Designing a nanobody against ribonuclease VapC

The target is ribonuclease VapC: MILADTSIWIDYLAREDHALRTLLQQDKILVHPLLIGELAMGNLRNRANILGFLHELPFAAFVLNAEVLELLETHLLFGRGIGYIDAHLLASVRATAGASLWTRDRRLHDIATELGVAYTG

The starting nanobody, numbered sequentially rather than by an antibody scheme: EVQLVESGGGVVQPGGSLRLSCVASRIDFGREVTAWYRQTPGNQRDWLATIIEEVEPFYADSVKGRFTVSRDNAKNTVYLQMNSLRPEDTALYYCRDQNRQYWGQGTLVTVSS

Predicted starting complex, target first:
Amino acid sequence: MILADTSIWIDYLAREDHALRTLLQQDKILVHPLLIGELAMGNLRNRANILGFLHELPFAAFVLNAEVLELLETHLLFGRGIGYIDAHLLASVRATAGASLWTRDRRLHDIATELGVAYTG
Amino acid sequence: EVQLVESGGGVVQPGGSLRLSCVASRIDFGREVTAWYRQTPGNQRDWLATIIEEVEPFYADSVKGRFTVSRDNAKNTVYLQMNSLRPEDTALYYCRDQNRQYWGQGTLVTVSS
């Protein structure tokens, strides 16, 4: 199962990325509440249908805020140019068996690789 | 085996209120993402609201301001408070565990004009 971050979803919604479409058709894509929230903050075309669709996809495991903060300290992820939502996505992928994180952000991808959860396509 | 049981449906007049309950067995709702859906005959299930601990709930535009989702972890129960009900809210209401993809059997809400 693959958790695609905001960067992947924005490209798909703008240009219909073939790779994401294929993985969606194969039922391989996970979502996350904070990911959906971040996308919902944007100016979505066909908003009601897109948000409804995202909510029908399977969700990655939820990780409490205190556990995400512990991950940051244990793995020294602070100060590496990733956002707090990125840290939540990393934590949730680690908590979801067989899941990987797909991102176009080089810094987040490097961290996901170090943690052994990067999707390499 | 995981089971979700909805209750609290019934017949109500337009402008009225109902509170639906979703009780789970063998899941701890405190760490799961739970959603409410509704369905009219011949249509797909429509997403209404989603709740997860520590995150503000999400609502579909059609119910925002009228419906409120909440959780009681001690009772392992998720609620849907429905206010200002309209005839178009008549449907079979389902709760769903988004992580495990389980559905309840549904509870019928009828808003009679």

Every structure and outcome here reflects a model's view of the interface, and none is a laboratory measurement.

1. The binder's Asn99, in CDR3, hydrogen bonds to the backbone of the target's Phe59 and Ala60. Could N99Q weaken the interaction? Prediction: Yes, it likely weakens it. The model can no longer place the binder with confidence. Glutamine has the same amide on a longer arm, which may overshoot those backbone groups. The starting design remains the incumbent.

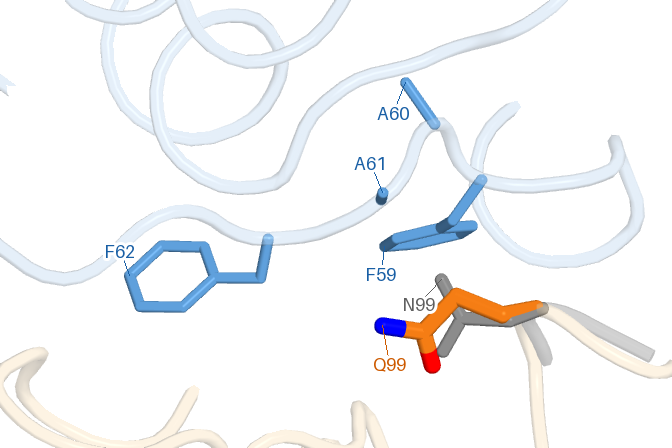
N99Q near the target's Phe59, Ala60, Ala61 and Phe62, with the old side chain gray, the new one orange and target residues blue. Dashes in these pictures mark polar contacts in a single prediction; a bond that most other predictions lack is treated as absent in the text.

2. Glu53, in the binder's CDR2, only grazes the target's Phe62, while Asn99 has the backbone bonds just described. Does E53P + N99Q push affinity up or down? Prediction: Up, by a large margin. Pro53 rests against the target's Phe62 and Leu64, and Gln99 against Ala61 and Phe62. Elsewhere, the binder's Asp61 gains a salt bridge to the target's Arg47. Since N99Q alone fares badly, the proline makes the difference, probably by stiffening the loop and offering a nonpolar ring to a hydrophobic patch. Both changes enter the incumbent.

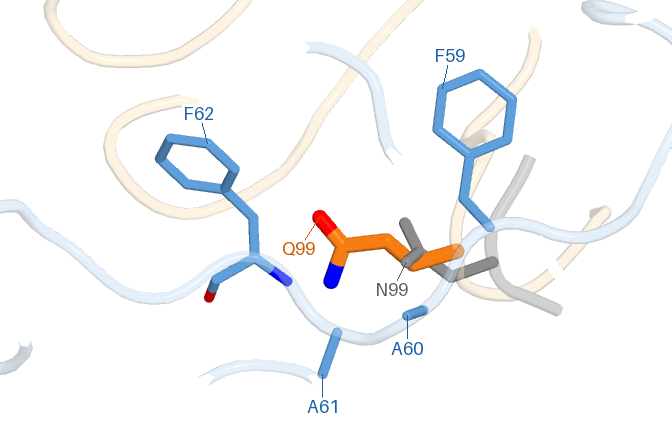
N99Q beside the target's Phe59, Ala60, Ala61 and Phe62.

3. In the incumbent's CDR2, Thr50 hydrogen bonds to the target's His55, and Phe58 has no stable partner. Is T50Y + F58Y an improvement for binding? Prediction: No, it is a step backward. Tyr50 keeps the bond and lies against the target's Ile36, His55 and Phe59, while Tyr58 meets Gly37. However, the binder's Pro53 loses Leu64, and its Gln98 loses a bond to the His55 backbone. The added bulk may nudge the binder out of position.

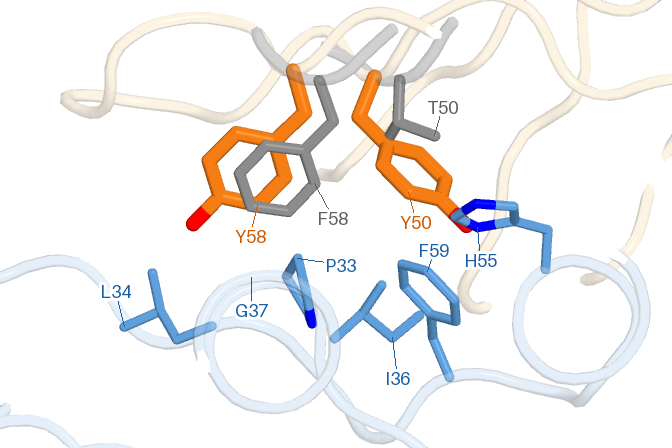
T50Y + F58Y among the target's Pro33, Leu34, Ile36, Gly37, His55 and Phe59.

4. The binder's Pro53 sits on the target's Phe62 and Leu64, and its Phe58 is still unengaged. Which bin suits P53I + F58I: stronger binder, weaker binder or no change? Prediction: A much weaker binder. Ile53 merely brushes Phe62 and Leu64, and Ile58 scarcely reaches the target's Pro33, Ile36 and Gly37. The binder's Val33, Glu54 and Gln99 each lose a contact too. Hydrophobicity may be no substitute for proline's shape, though either change could be responsible.

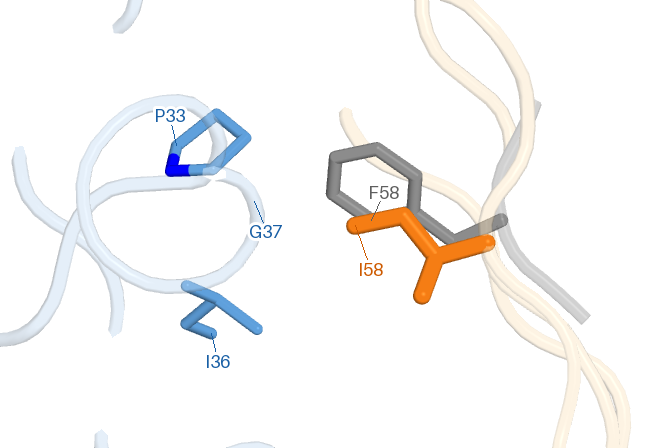
F58I near the target's Pro33, Ile36 and Gly37.

5. Arg31, in the binder's CDR1, leans on the target's Leu64 and forms a salt bridge with Glu67. Is R31W likely to strengthen binding? Prediction: No, it probably weakens it greatly. No reliable binding arrangement emerges. Arginine combines a long, partly nonpolar stem with a positive tip, which suits a leucine beside a glutamate. Tryptophan is bulkier and cannot supply the charge.

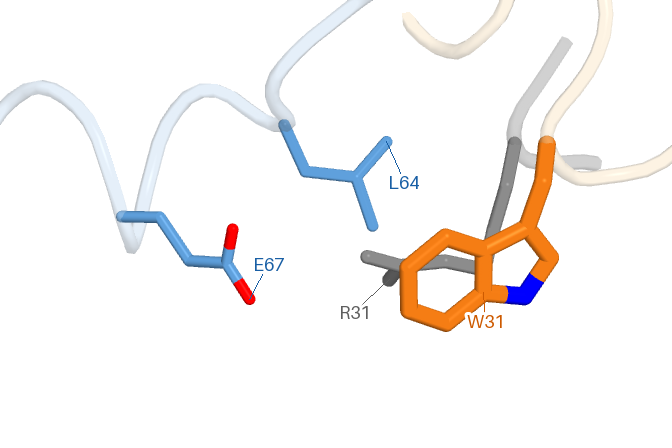
R31W with the target's Leu64 and Glu67.

6. The binder's Arg31 still engages the target's Leu64 and Glu67. Its Gln98, in CDR3, bonds to the His55 backbone, rests on Phe59 and pairs with that residue backbone to backbone. Could R31K + Q98I weaken the interaction? Prediction: Yes, it likely weakens it severely. Lys31 keeps Leu64 but misses the salt bridge, and Ile98 keeps Phe59 but makes neither hydrogen bond. The binder's Tyr37 also loses its bond to the His55 backbone. These polar links seem to need the right geometry, although the two changes cannot be judged separately.

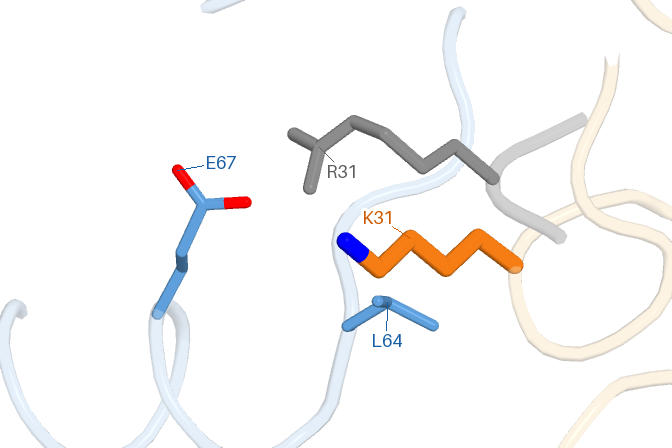
R31K with the target's Leu64 and Glu67.

7. Ile52, in the binder's CDR2, nestles against the target's Pro33 and Phe62, while Arg31 has its usual partners. Which way does R31W + I52W move affinity? Prediction: Sharply down. The model finds no convincing placement for the binder. R31W does that by itself, so this step says little about tryptophan at position 52.

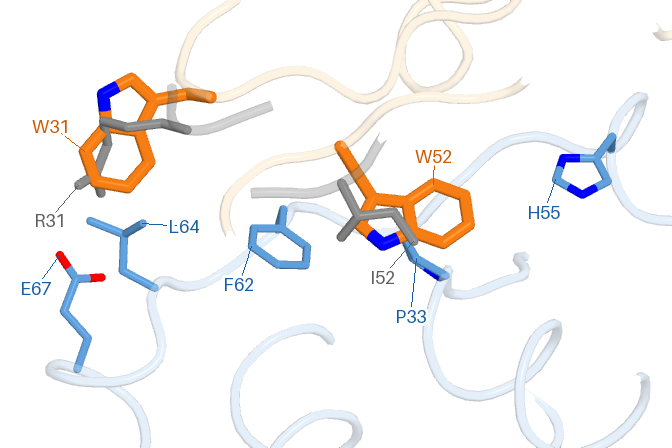
R31W + I52W near the target's Pro33, His55, Phe62, Leu64 and Glu67.

8. Once again, the binder's Pro53 covers the target's Phe62 and Leu64, and its Phe58 lacks a lasting contact. Does P53V + F58W improve on the incumbent? Prediction: No, it is a long step backward. Val53 keeps only Phe62, while Trp58 spreads across the target's Gly37, Ala40, Leu51 and His55. The binder's Val33 loses Phe62, its Val55 loses Leu34, and its Asp61 parts from Arg47. A large ring and a less constrained loop may together disturb the fit around them.

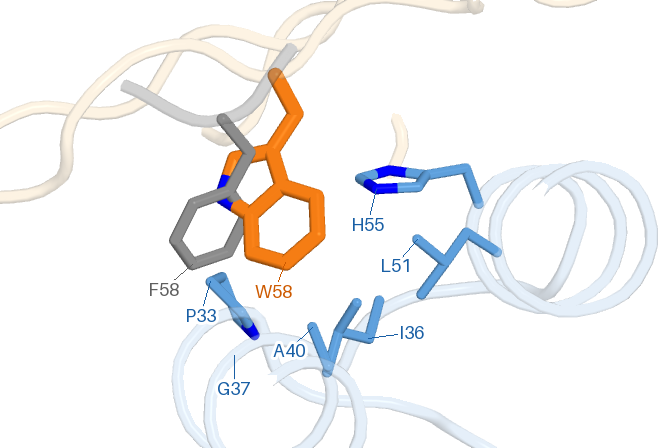
F58W among the target's Pro33, Ile36, Gly37, Ala40, Leu51 and His55.

9. The binder's Arg96, in CDR3, hydrogen bonds to the backbone of the target's His55, and its Arg31 holds Leu64 and Glu67. Does R31S + R96P give a stronger binder, a weaker one or no change? Prediction: A far weaker binder. The modelled complex becomes too uncertain to read. Serine is short and uncharged, while proline cannot donate a hydrogen bond and may distort the base of CDR3. Either could be enough.

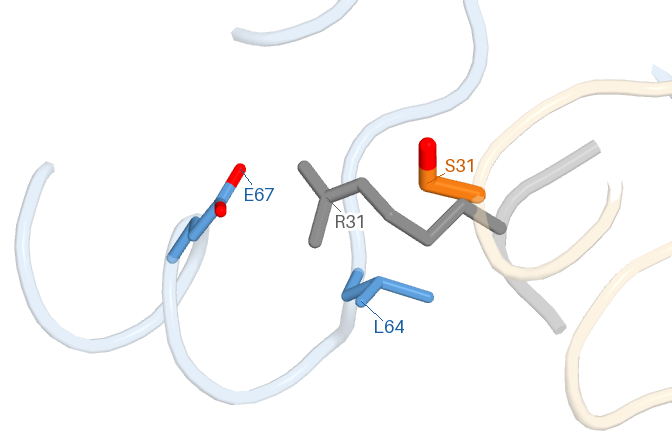
R31S with the target's Leu64 and Glu67.

10. Now consider the binder's Arg96 alone, with its bond to the target's His55 backbone. Is R96Y likely to strengthen binding? Prediction: No, it probably weakens it a great deal. The binder has no dependable position on the target. Tyrosine can donate a hydrogen bond, but its rigid ring presumably cannot deliver it where arginine's flexible chain does.

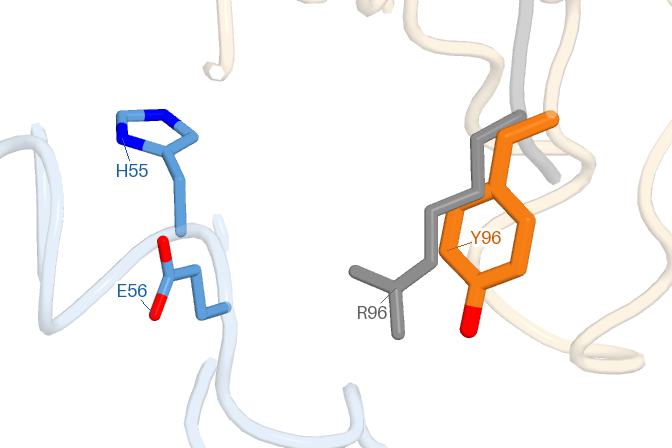
R96Y near the target's His55 and Glu56.

11. The binder's Thr50 bonds to the target's His55, and its Arg31 spans Leu64 and Glu67. Could R31N + T50K weaken the interaction? Prediction: Yes, likely by a lot. The model cannot settle on a complex. Asparagine lacks arginine's reach and charge, and lysine may crowd the space beside His55. Since R31W alone has a similar effect, the loss of arginine is a suspect, but this pair does not isolate it.

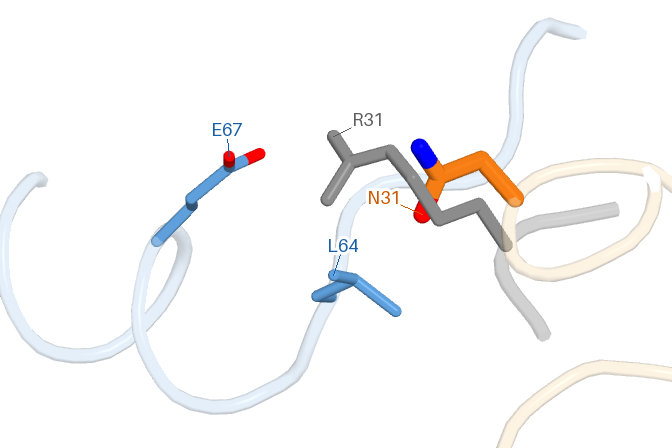
R31N with the target's Leu64 and Glu67.

12. The binder's Ile52 touches the target's Pro33 and Phe62. Does I52V send affinity up or down? Prediction: Up. Val52 keeps both partners with one carbon fewer. The binder's Trp47, Thr50 and Phe58 gain packing against the target's Gly52, His55 and Pro33, respectively, although Pro53 loses Leu64 and the Asp61 salt bridge opens. The smaller side chain may let neighboring residues settle closer. I52V joins the incumbent.

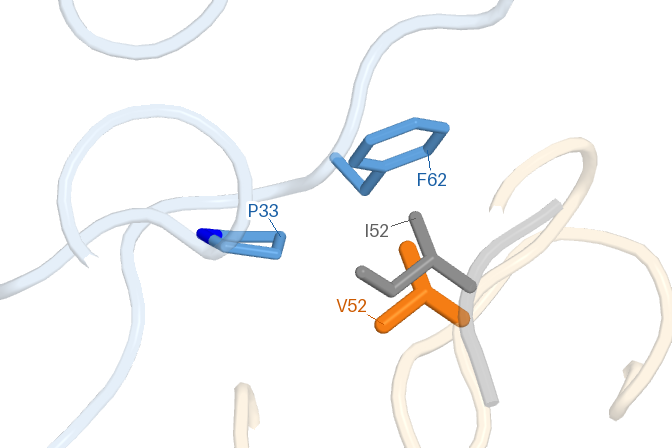
I52V against the target's Pro33 and Phe62.

13. The binder's Val52 meets the target's Pro33 and Phe62. Nearby, its Glu54 lies on Leu64 and hydrogen bonds to the Asn65 backbone. Is V52I + E54M a better binder than the incumbent? Prediction: No, it is a major setback. No trustworthy complex is found. This variant differs from the well-placed design of step 2 only by E54M, which points to the methionine. It could cover a leucine, but probably cannot replace glutamate's hydrogen bond.

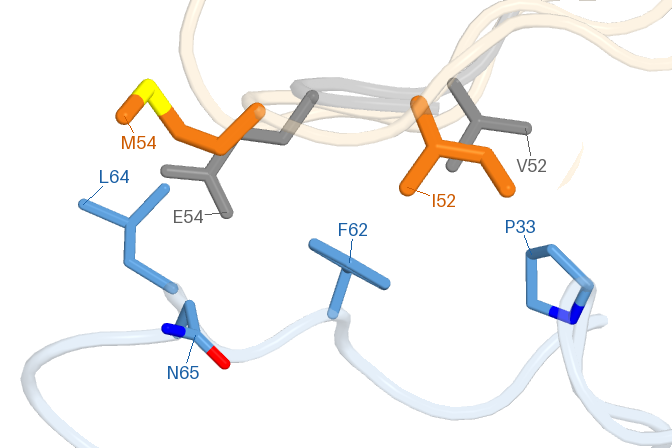
V52I + E54M near the target's Pro33, Phe62, Leu64 and Asn65.

14. Gly30, in the binder's CDR1, just skims the target's Leu64, and its Phe58 now contacts Pro33, Ile36, Gly37 and His55. Where does G30P + F58L belong: stronger, weaker or unchanged? Prediction: Stronger binder. Pro30 still only skims Leu64, and Leu58 trades the former contacts for the target's Ala40. The binder's Asp61 regains Arg47, its Trp47 moves onto Leu51, and its Arg96 bonds to the His55 backbone in place of Glu56. Proline may steady CDR1, or leucine may fit the helical surface better, but neither is tested alone. Both are carried into the incumbent.

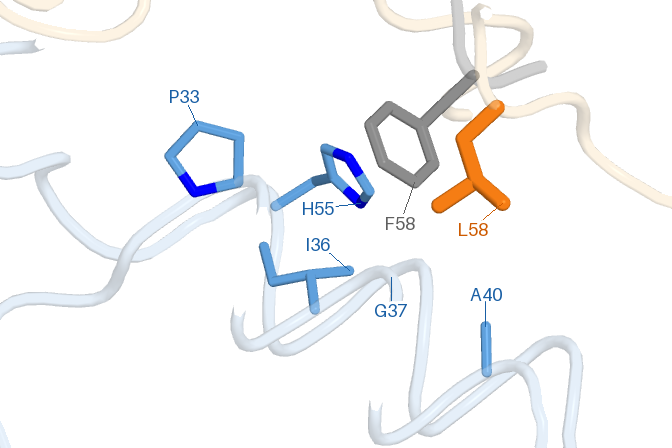
F58L among the target's Pro33, Ile36, Gly37, Ala40 and His55.

15. Val55, in the binder's CDR2, rests on the target's Leu34, and its Arg96 bonds to the His55 backbone. Is V55T + R96T likely to strengthen binding? Prediction: No, it probably weakens it markedly. Thr55 keeps Leu34, but Thr96 holds on to nothing. The binder's Gln98 loses both hydrogen bonds and its Gln101 leaves the target's Pro58, despite new backbone contacts from Gln99 and Arg100. Losing Arg96 plausibly unsettles CDR3, though V55T may contribute.

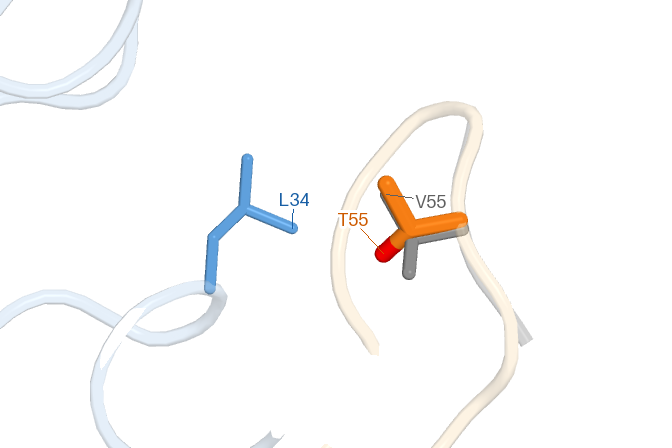
V55T beside the target's Leu34.

16. Val33, in the binder's CDR1, fits against the target's Phe59 and Phe62. Could V33F weaken the interaction? Prediction: Yes, it likely weakens it substantially. Phe33 keeps both partners and adds the target's Pro33, but the binder's Gln98 loses its backbone pairing with Phe59. The larger ring may act as a wedge that holds CDR3 away.

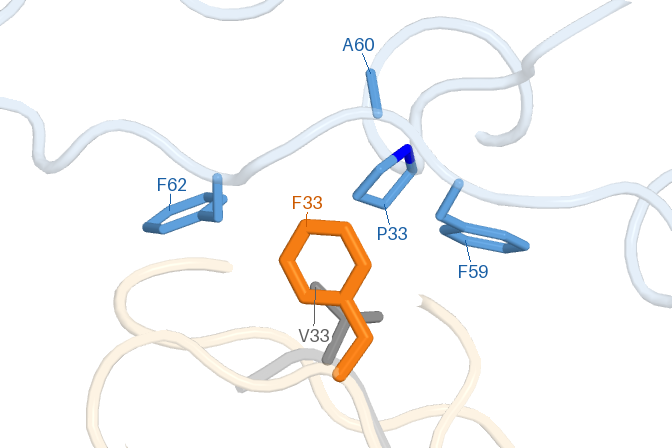
V33F among the target's Pro33, Phe59, Ala60 and Phe62.

17. The binder's Val52 remains against the target's Pro33 and Phe62. Does V52L raise or lower affinity? Prediction: It lowers it steeply. Leu52 keeps Pro33 but loses Phe62, even as the binder's Leu58 picks up Ile36 and Gly37. Valine and isoleucine both branch next to the backbone and touch both partners. Leucine branches farther out, which seems a poor match for this spot.

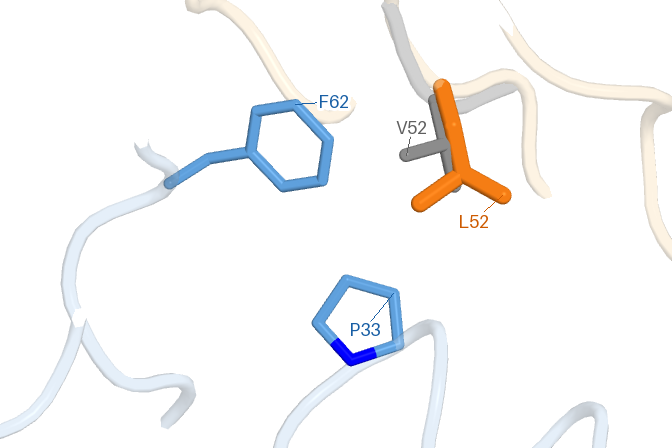
V52L with the target's Pro33 and Phe62.

18. Neither Glu32 nor Thr34, in the binder's CDR1, makes a consistent contact with the target. Does E32A + T34M bind better than the incumbent? Prediction: No, it is about on par. Ala32 and Met34 stay clear of the target too, which probably explains the tolerance, and the binder's Val33 adds a contact with the target's Pro33. The incumbent stands.

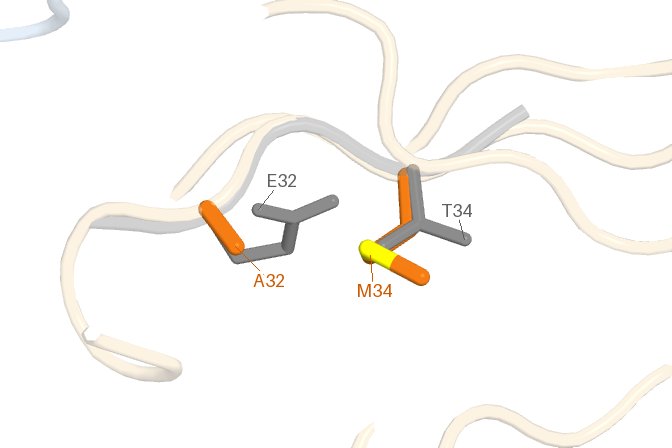
E32A + T34M, with no target residue near enough to be drawn.

The best design is the one from step 14. It carries G30P + I52V + E53P + F58L + N99Q and is predicted to bind far better than the starting nanobody, with a confidently modelled interface.

Its sequence: EVQLVESGGGVVQPGGSLRLSCVASRIDFPREVTAWYRQTPGNQRDWLATIVPEVEPLYADSVKGRFTVSRDNAKNTVYLQMNSLRPEDTALYYCRDQQRQYWGQGTLVTVSS

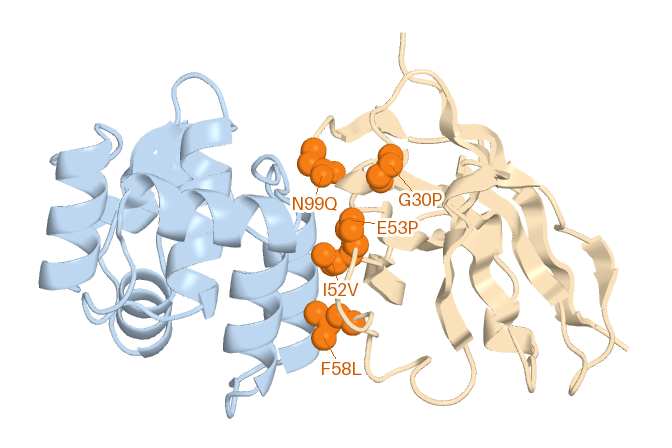
The whole final complex, with the target pale blue, the binder pale orange and side chains that differ from the start as orange spheres.

The predictions favor compact nonpolar side chains over the target's hydrophobic patch of Pro33, Phe59 and Phe62. On the binder, that means valine at 33, valine at 52 and proline at 53. Leu58 against the target's Ala40 is favored together with Pro30, while the separate value of Gln99 is unknown.

They also favor precise polar links around that patch. The binder's Arg31 pairs with the target's Glu67, its Glu54 bonds to the Asn65 backbone, and its Asp61 pairs with Arg47. The target's His55 is a hub, gripped by the binder's Trp47 and Thr50 and bonded through its backbone to Tyr37, Arg96 and Gln98. Gln98 also pairs with the backbone of the target's Phe59.

The changes to avoid are replacing the binder's Arg31, Glu54 or Arg96, and enlarging its valines at 33 and 52. Variants that give up Pro53 or put larger rings at 50 or 58 also fare poorly, though always with another change present. On this target, extra contacts at one position often come with losses elsewhere, and the predictions favor a close fit that keeps the polar links intact.